# Binder variants against S-adenosylmethionine decarboxylase proenzyme

The target is S-adenosylmethionine decarboxylase proenzyme from Bacillota.

Target sequence: MKLTGKHLLVDMYGCSFKTLDDLALIKEAMLTAIADANMTLLNFSYQKIEPQGLAACALLAESHLSIHTYPTLGYAAIDVYTSSDRSRPDKAISVLKTFLKPEKVKATTIKRGDFGSEKDMKPKIKVTSAPLRRVKNTGAKVLKLLSRNH

Starting minibinder: GIEPRDLARALRLAARYLDRRAGDRRRSRKRLRMPSSDGERIVTIIITNNGEGITVIIFDTEDGVTFAARDPDPYALIREARRAAREAAREAA

In silico complex, binder last:
């Protein structure tokens, strides 16, 4: 299997304070972007940042989508990664623009998992057998996904 | 998360909307909003058809996502939403 990931690093400038400090709006924007971009939502986490702003991250089957907002700066930092050619990360960003209405957008695309040769695809990582710290799933609900029937 | 009673209401609303639109294959995005039973939150339902599938997402202003489902067949999605609504209604009782 040839892994070809695409990672978009997006900066949105000139957004309104009210928009970037509105958790409900940011949630809707991200969830709409995920749906329109053919991405499969697994988990969604957020945290309001005092005194203003928020961080939100969506765990996706193929990828992730994250946003950090800085309302006093009118700035949002957005990160979308996908390893699936069925996903539309540029569509996700287009949807986010319609909600956040930035005056200026800068986007950088980085190719991930480009090994150049088959030797690069054989990882030489020694896995320790030391016990791993238990991960607790606090507050998250198990979501039912029907994506298998596409 | 969303109170089971409110989730059941939201899922029934989503199923009704999907049923009215089941024969329509055009791309669409619909947002439905309802107040929570305690009046402190807004429950939002997003239903999209992007030409490759239909997605239903339900969330509120305070908590994360409580329901998400996607299927290219609207009738499969209606059945799932109705099943989930019955389950949420039992939890509310």

All structures and binding outcomes here are computational predictions, and none has been measured.

Trial 1. The starting binder receives F59→Y/T66→P/D71→E. Its F59 rests on target K27, E28 and L31, its loop residue T66 grazes target L143, and its D71 has no lasting contact. The combination is expected to help and becomes the current lead. In a shifted pose, Y59 keeps target K27 and L31, while P66 meets target L31, L41 and F44, largely taking over from binder V65. Proline's nonpolar ring probably suits this hydrophobic patch, though no edit is tested alone.

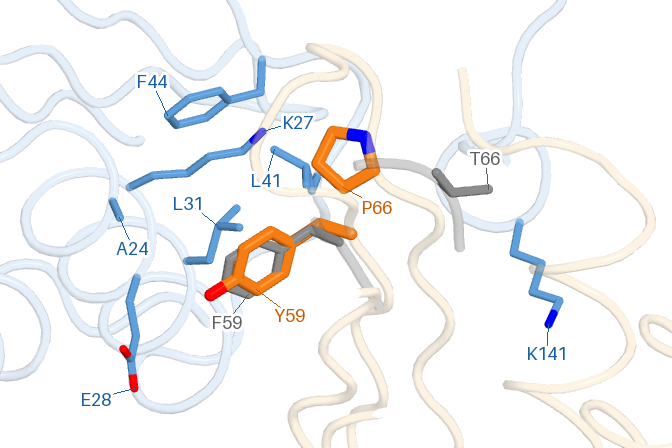
F59→Y/T66→P near target K27, L31, L41 and F44, with old side chains gray, new ones orange and target residues blue. Dashes in these pictures mark polar contacts in a single prediction; the text follows the consensus of the predictions, so the two can differ.

Trial 2. The edits are R27→K/N50→Y/D63→N. Binder R27 has no regular partner, N50 hydrogen-bonds to target N38 and the D36 backbone, and binder D63 has a backbone hydrogen bond with target K27. Together they are expected to hurt badly, and the lead stands. The variant cannot be placed reliably, but a bulky tyrosine may be unable to reproduce asparagine's short polar links.

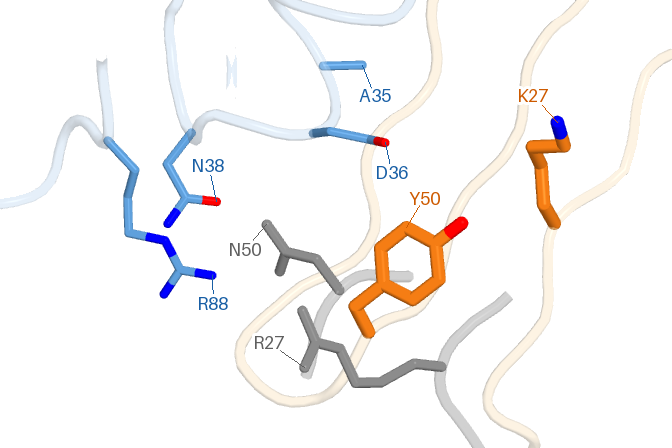
N50→Y/R27→K laid onto the earlier pose, beside target D36, N38 and R88.

Trial 3. Y59→F/G64→P removes a hydroxyl from the ring lying on target K27 and L31, and replaces a glycine that skims target K27, F44 and Y46. The pair is expected to hurt greatly and is dropped. No dependable pose emerges. Since the starting binder accommodates phenylalanine, suspicion falls more on proline restricting the loop's backbone.

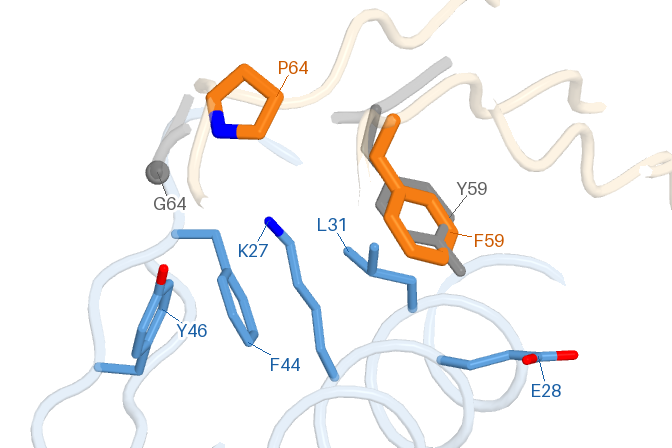
Y59→F/G64→P with target K27, L31, F44 and Y46.

Trial 4. I46→S/G64→Y alters a strand residue touching target L31 and the same loop glycine. Predicted binding is hurt severely, so the lead is unchanged. The new contacts are uncertain. Serine would give up hydrophobic packing, and tyrosine might crowd the loop.

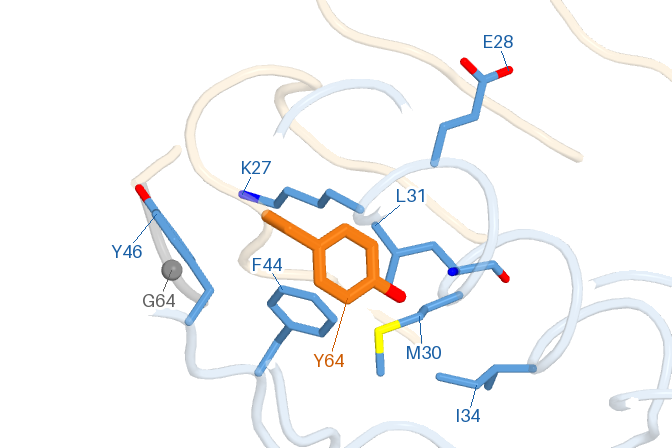
G64→Y overlaid on the earlier pose, near target K27, F44 and Y46.

Trial 5. In V65→I/F67→S, the old valine only brushes target N43, and the phenylalanine makes no consistent contact. These edits are expected to hurt substantially and are set aside. The pose is unresolved, and the old contacts do not explain the loss. Binder F67 may support the binder's own fold.

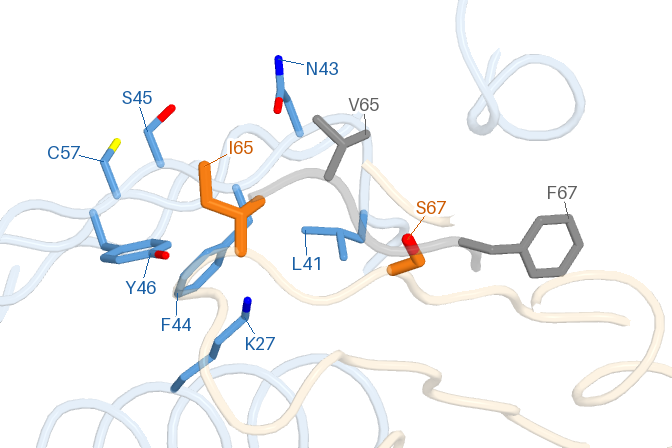
V65→I/F67→S placed on the earlier pose, alongside target L41, N43 and F44.

Trial 6. Next comes E52→Q/Y59→M/P66→L. Binder E52 hydrogen-bonds to target N38 and forms a salt bridge with target R88, while binder Y59 and P66 together cover target K27, L31, L41 and F44. The set is expected to hurt heavily and is not kept. There is no trustworthy pose, but the loss of a charge or of either ring could contribute.

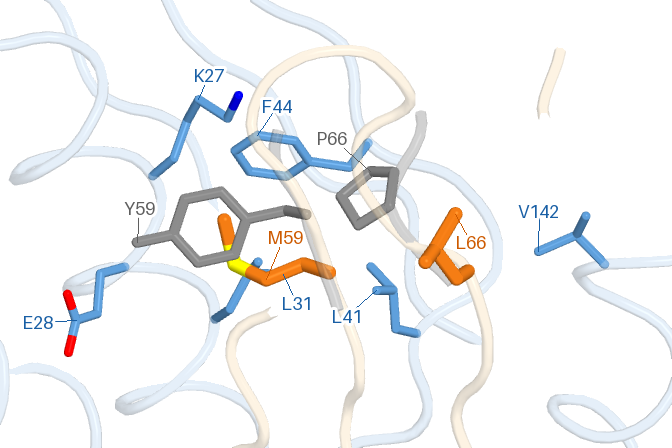
Y59→M/P66→L among target K27, L31, L41 and F44.

Trial 7. D60→T/F67→L replaces an aspartate that has a backbone hydrogen bond with target K27, plus the phenylalanine lacking a steady partner. The current lead stays, as this pair is expected to hurt considerably. The model leaves the placement unclear. A backbone bond need not depend on the side chain, so altered binder shape is a possible cause.

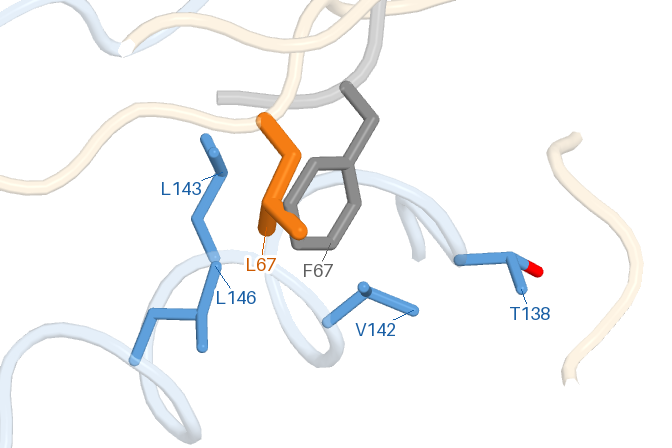
F67→L with target T138, V142, L143 and L146.

Trial 8. T48→N/N50→H changes two nearby binder residues. T48 lies against target A35 and D36 and hydrogen-bonds to the latter, while N50 bonds to target D36 and N38. The change is expected to hurt sharply and is discarded. No clear arrangement is predicted. Asparagine may suit the strand less than branched threonine does, and histidine may misalign the loop's hydrogen bonds.

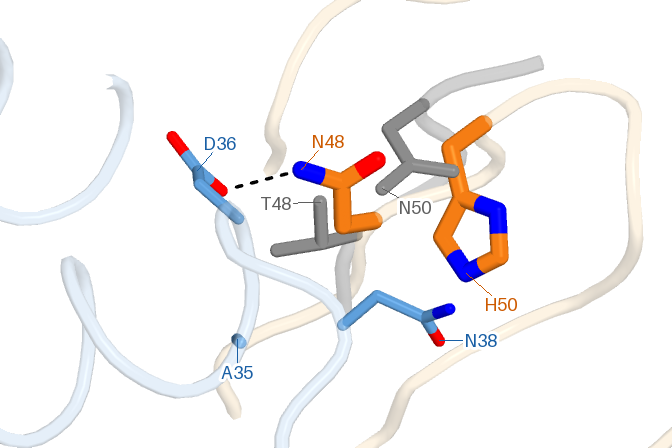
T48→N/N50→H beside target A35, D36 and N38.

Trial 9. With I57→G/G64→A/A69→E, the binder exchanges an isoleucine touching target L31, the loop glycine, and an alanine with no stable contact. This is expected to hurt a great deal, and the lead holds. The new interface is undefined. Glycine at binder position 57 would remove nonpolar surface and could loosen the strand, although the other edits may share the blame.

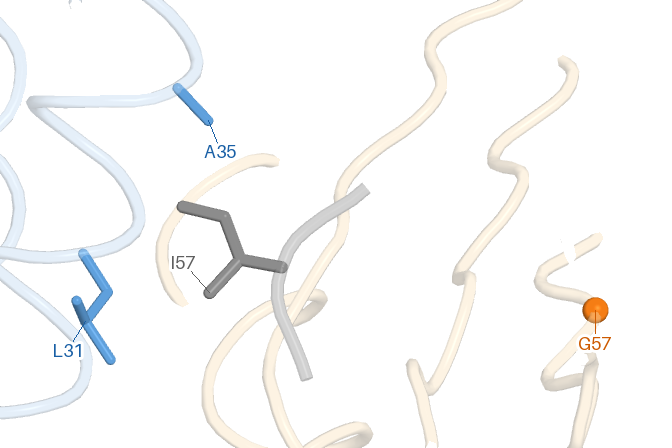
I57→G superimposed on the earlier pose, facing target L31 and A35.

Trial 10. R29→L/I46→F replaces binder side chains that lean on target T32 and L31, respectively. Neither edit is retained, because the pair is expected to hurt markedly. No convincing pose results. Leucine removes a positive charge near the target's acidic E28 and D36, and phenylalanine may fit poorly in isoleucine's space.

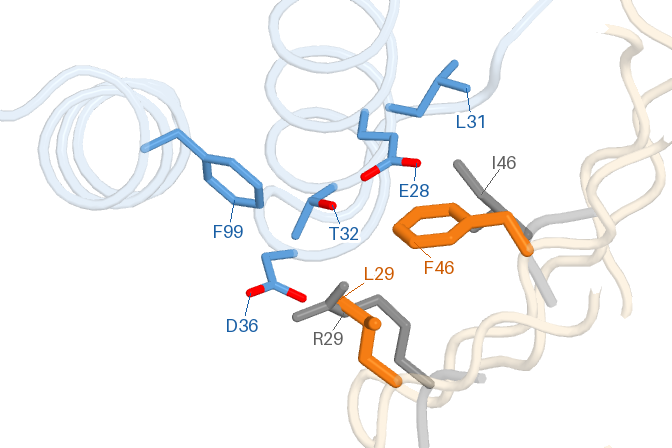
R29→L/I46→F near target E28, L31, T32 and D36.

Trial 11. D60→W/G64→M/P66→M enlarges three residues in one binder loop. D60 bonds to target K27, G64 makes only glancing contacts, and P66 sits on target L31, L41 and F44. Expected binding is hurt badly, leaving the lead in place. The variant's position is uncertain, and so much added bulk may distort the loop.

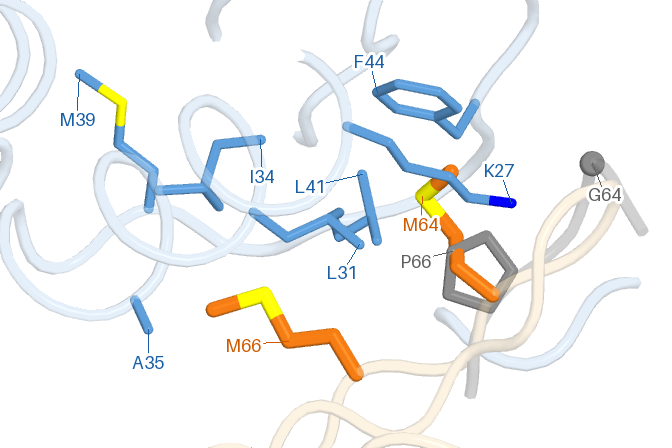
G64→M/P66→M mapped onto the earlier pose, with target K27, L31, L41 and F44.

Trial 12. The edits are R31→K/P66→G/R70→K. Binder R31 forms a salt bridge with target E28, P66 covers the hydrophobic patch, and R70 touches and hydrogen-bonds to target N38. The trio is expected to help and becomes the current lead. The pose moves, with K31 preserving the salt bridge and G66 losing steady contact. K70 bonds to the target's N38 backbone and T40, and pairs with the target's E62. These polar links may outweigh the lost packing, but their contribution is not isolated.

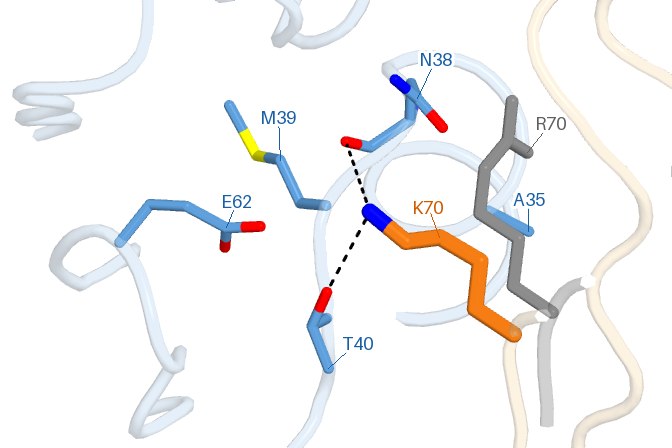
R70→K with target N38, T40 and E62.

Trial 13. T48→V/G66→P replaces the threonine that touches target A35 and bonds to target D36, and returns proline to a position now lacking steady contact. This pair is expected to help, and both edits enter the current lead. V48 still meets target A35 and D36 without the hydrogen bond, and P66 regains target L41 and F44. As the binder shifts, its R27 and R29 form salt bridges with target D36 and E28, respectively. Valine preserves threonine's branched shape, so the benefit may come from nonpolar packing together with the rearranged charge pairs.

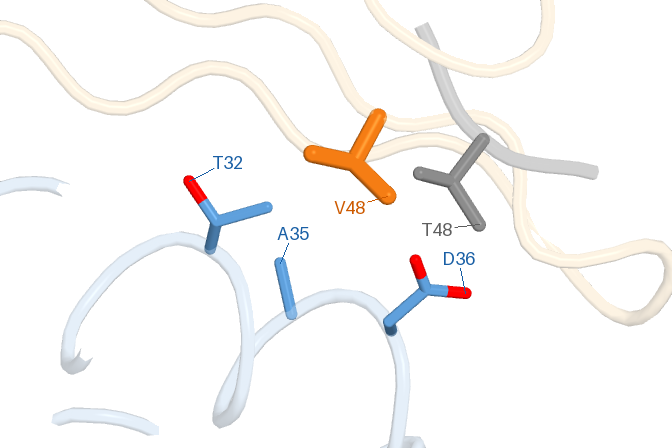
T48→V against target T32, A35 and D36.

Trial 14. Y59→F/G64→P/Y75→R changes the ring on target K27, E28 and L31, the glycine grazing target K27, and a binder helix residue without a regular partner. The combination is expected to hurt severely and is not carried forward. F59 keeps the ring's contacts and P64 gains a backbone bond with target K27. However, the pose shifts: binder R29 loses its salt bridge to target E28, and binder T61 loses its links to target L23 and K27. As in trial 3, a constrained loop is plausible, though the missing hydroxyl or the helix edit could also matter.

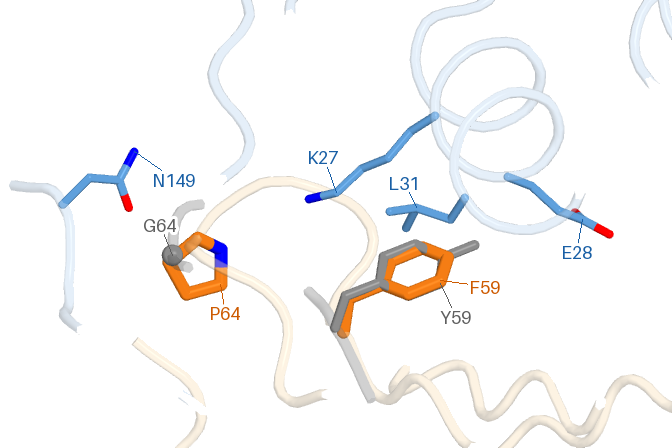
Y59→F/G64→P beside target K27, E28 and L31.

Trial 15. In N50→H/I57→L, the old asparagine bonds to target N38 and the A35 backbone, and the isoleucine contacts target L31. The edits are expected to hurt greatly, so the lead remains. H50 retains the backbone bond but only rests against target N38, while L57 reaches target L31, A35 and L41. In the altered pose, binder E52 loses its bonds to target N38 and R88. Broader hydrophobic contact apparently cannot compensate for the disrupted polar network.

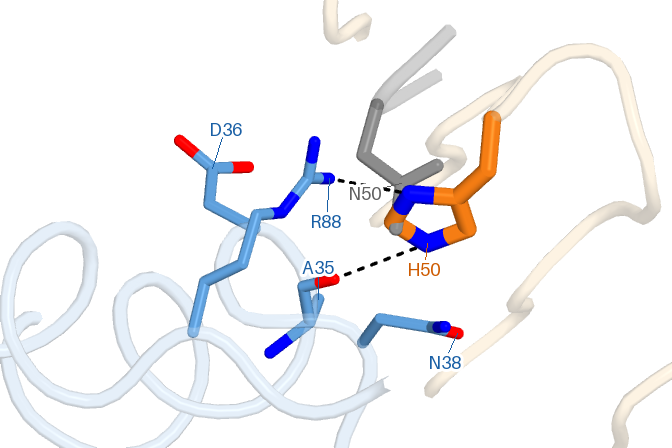
N50→H near target A35, D36, N38 and R88.

The best design overall comes from trial 13 and is predicted to bind far better than the start, with a confidently modelled interface. It carries R31→K/T48→V/F59→Y/T66→P/R70→K/D71→E.

Final sequence: GIEPRDLARALRLAARYLDRRAGDRRRSRKKLRMPSSDGERIVTIIIVNNGEGITVIIYDTEDGVPFAAKEPDPYALIREARRAAREAAREAA

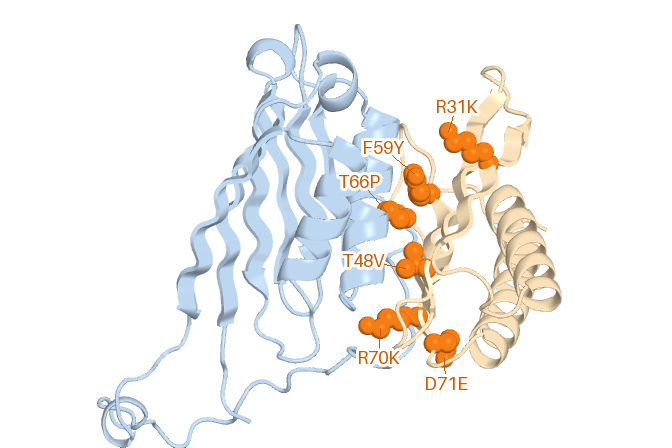
The whole final complex, with the target pale blue, the binder pale orange and side chains that differ from the start as orange spheres.

Against this target, the predictions favor a binder sheet with well-fitted, largely nonpolar side chains along the helix from K27 to D36. Binder Y59 and I57 cover target L31, while the small, branched V48 and T55 meet target A35. Beside them, compact binder residues P66 and A68 touch target L41, with P66 also reaching target F44, although glycine at binder position 66 appears in one favorable combination.

Around that core, the predictions favor complementary charges and hydrogen bonds. Binder arginines 26, 27 and 29 pair with target D36 or E28, and binder E52 and E62 pair with target R88 and K48. Binder N50, E52 and K70 all bond to target N38, while binder residues 60 to 62 make backbone bonds with target K27 and Y46.

The predictions disfavor replacing binder G64, putting a ring at position 50, or disturbing I46, I57, D60 or F67. Because every such edit comes with others, these cautions apply most firmly to the combinations tried.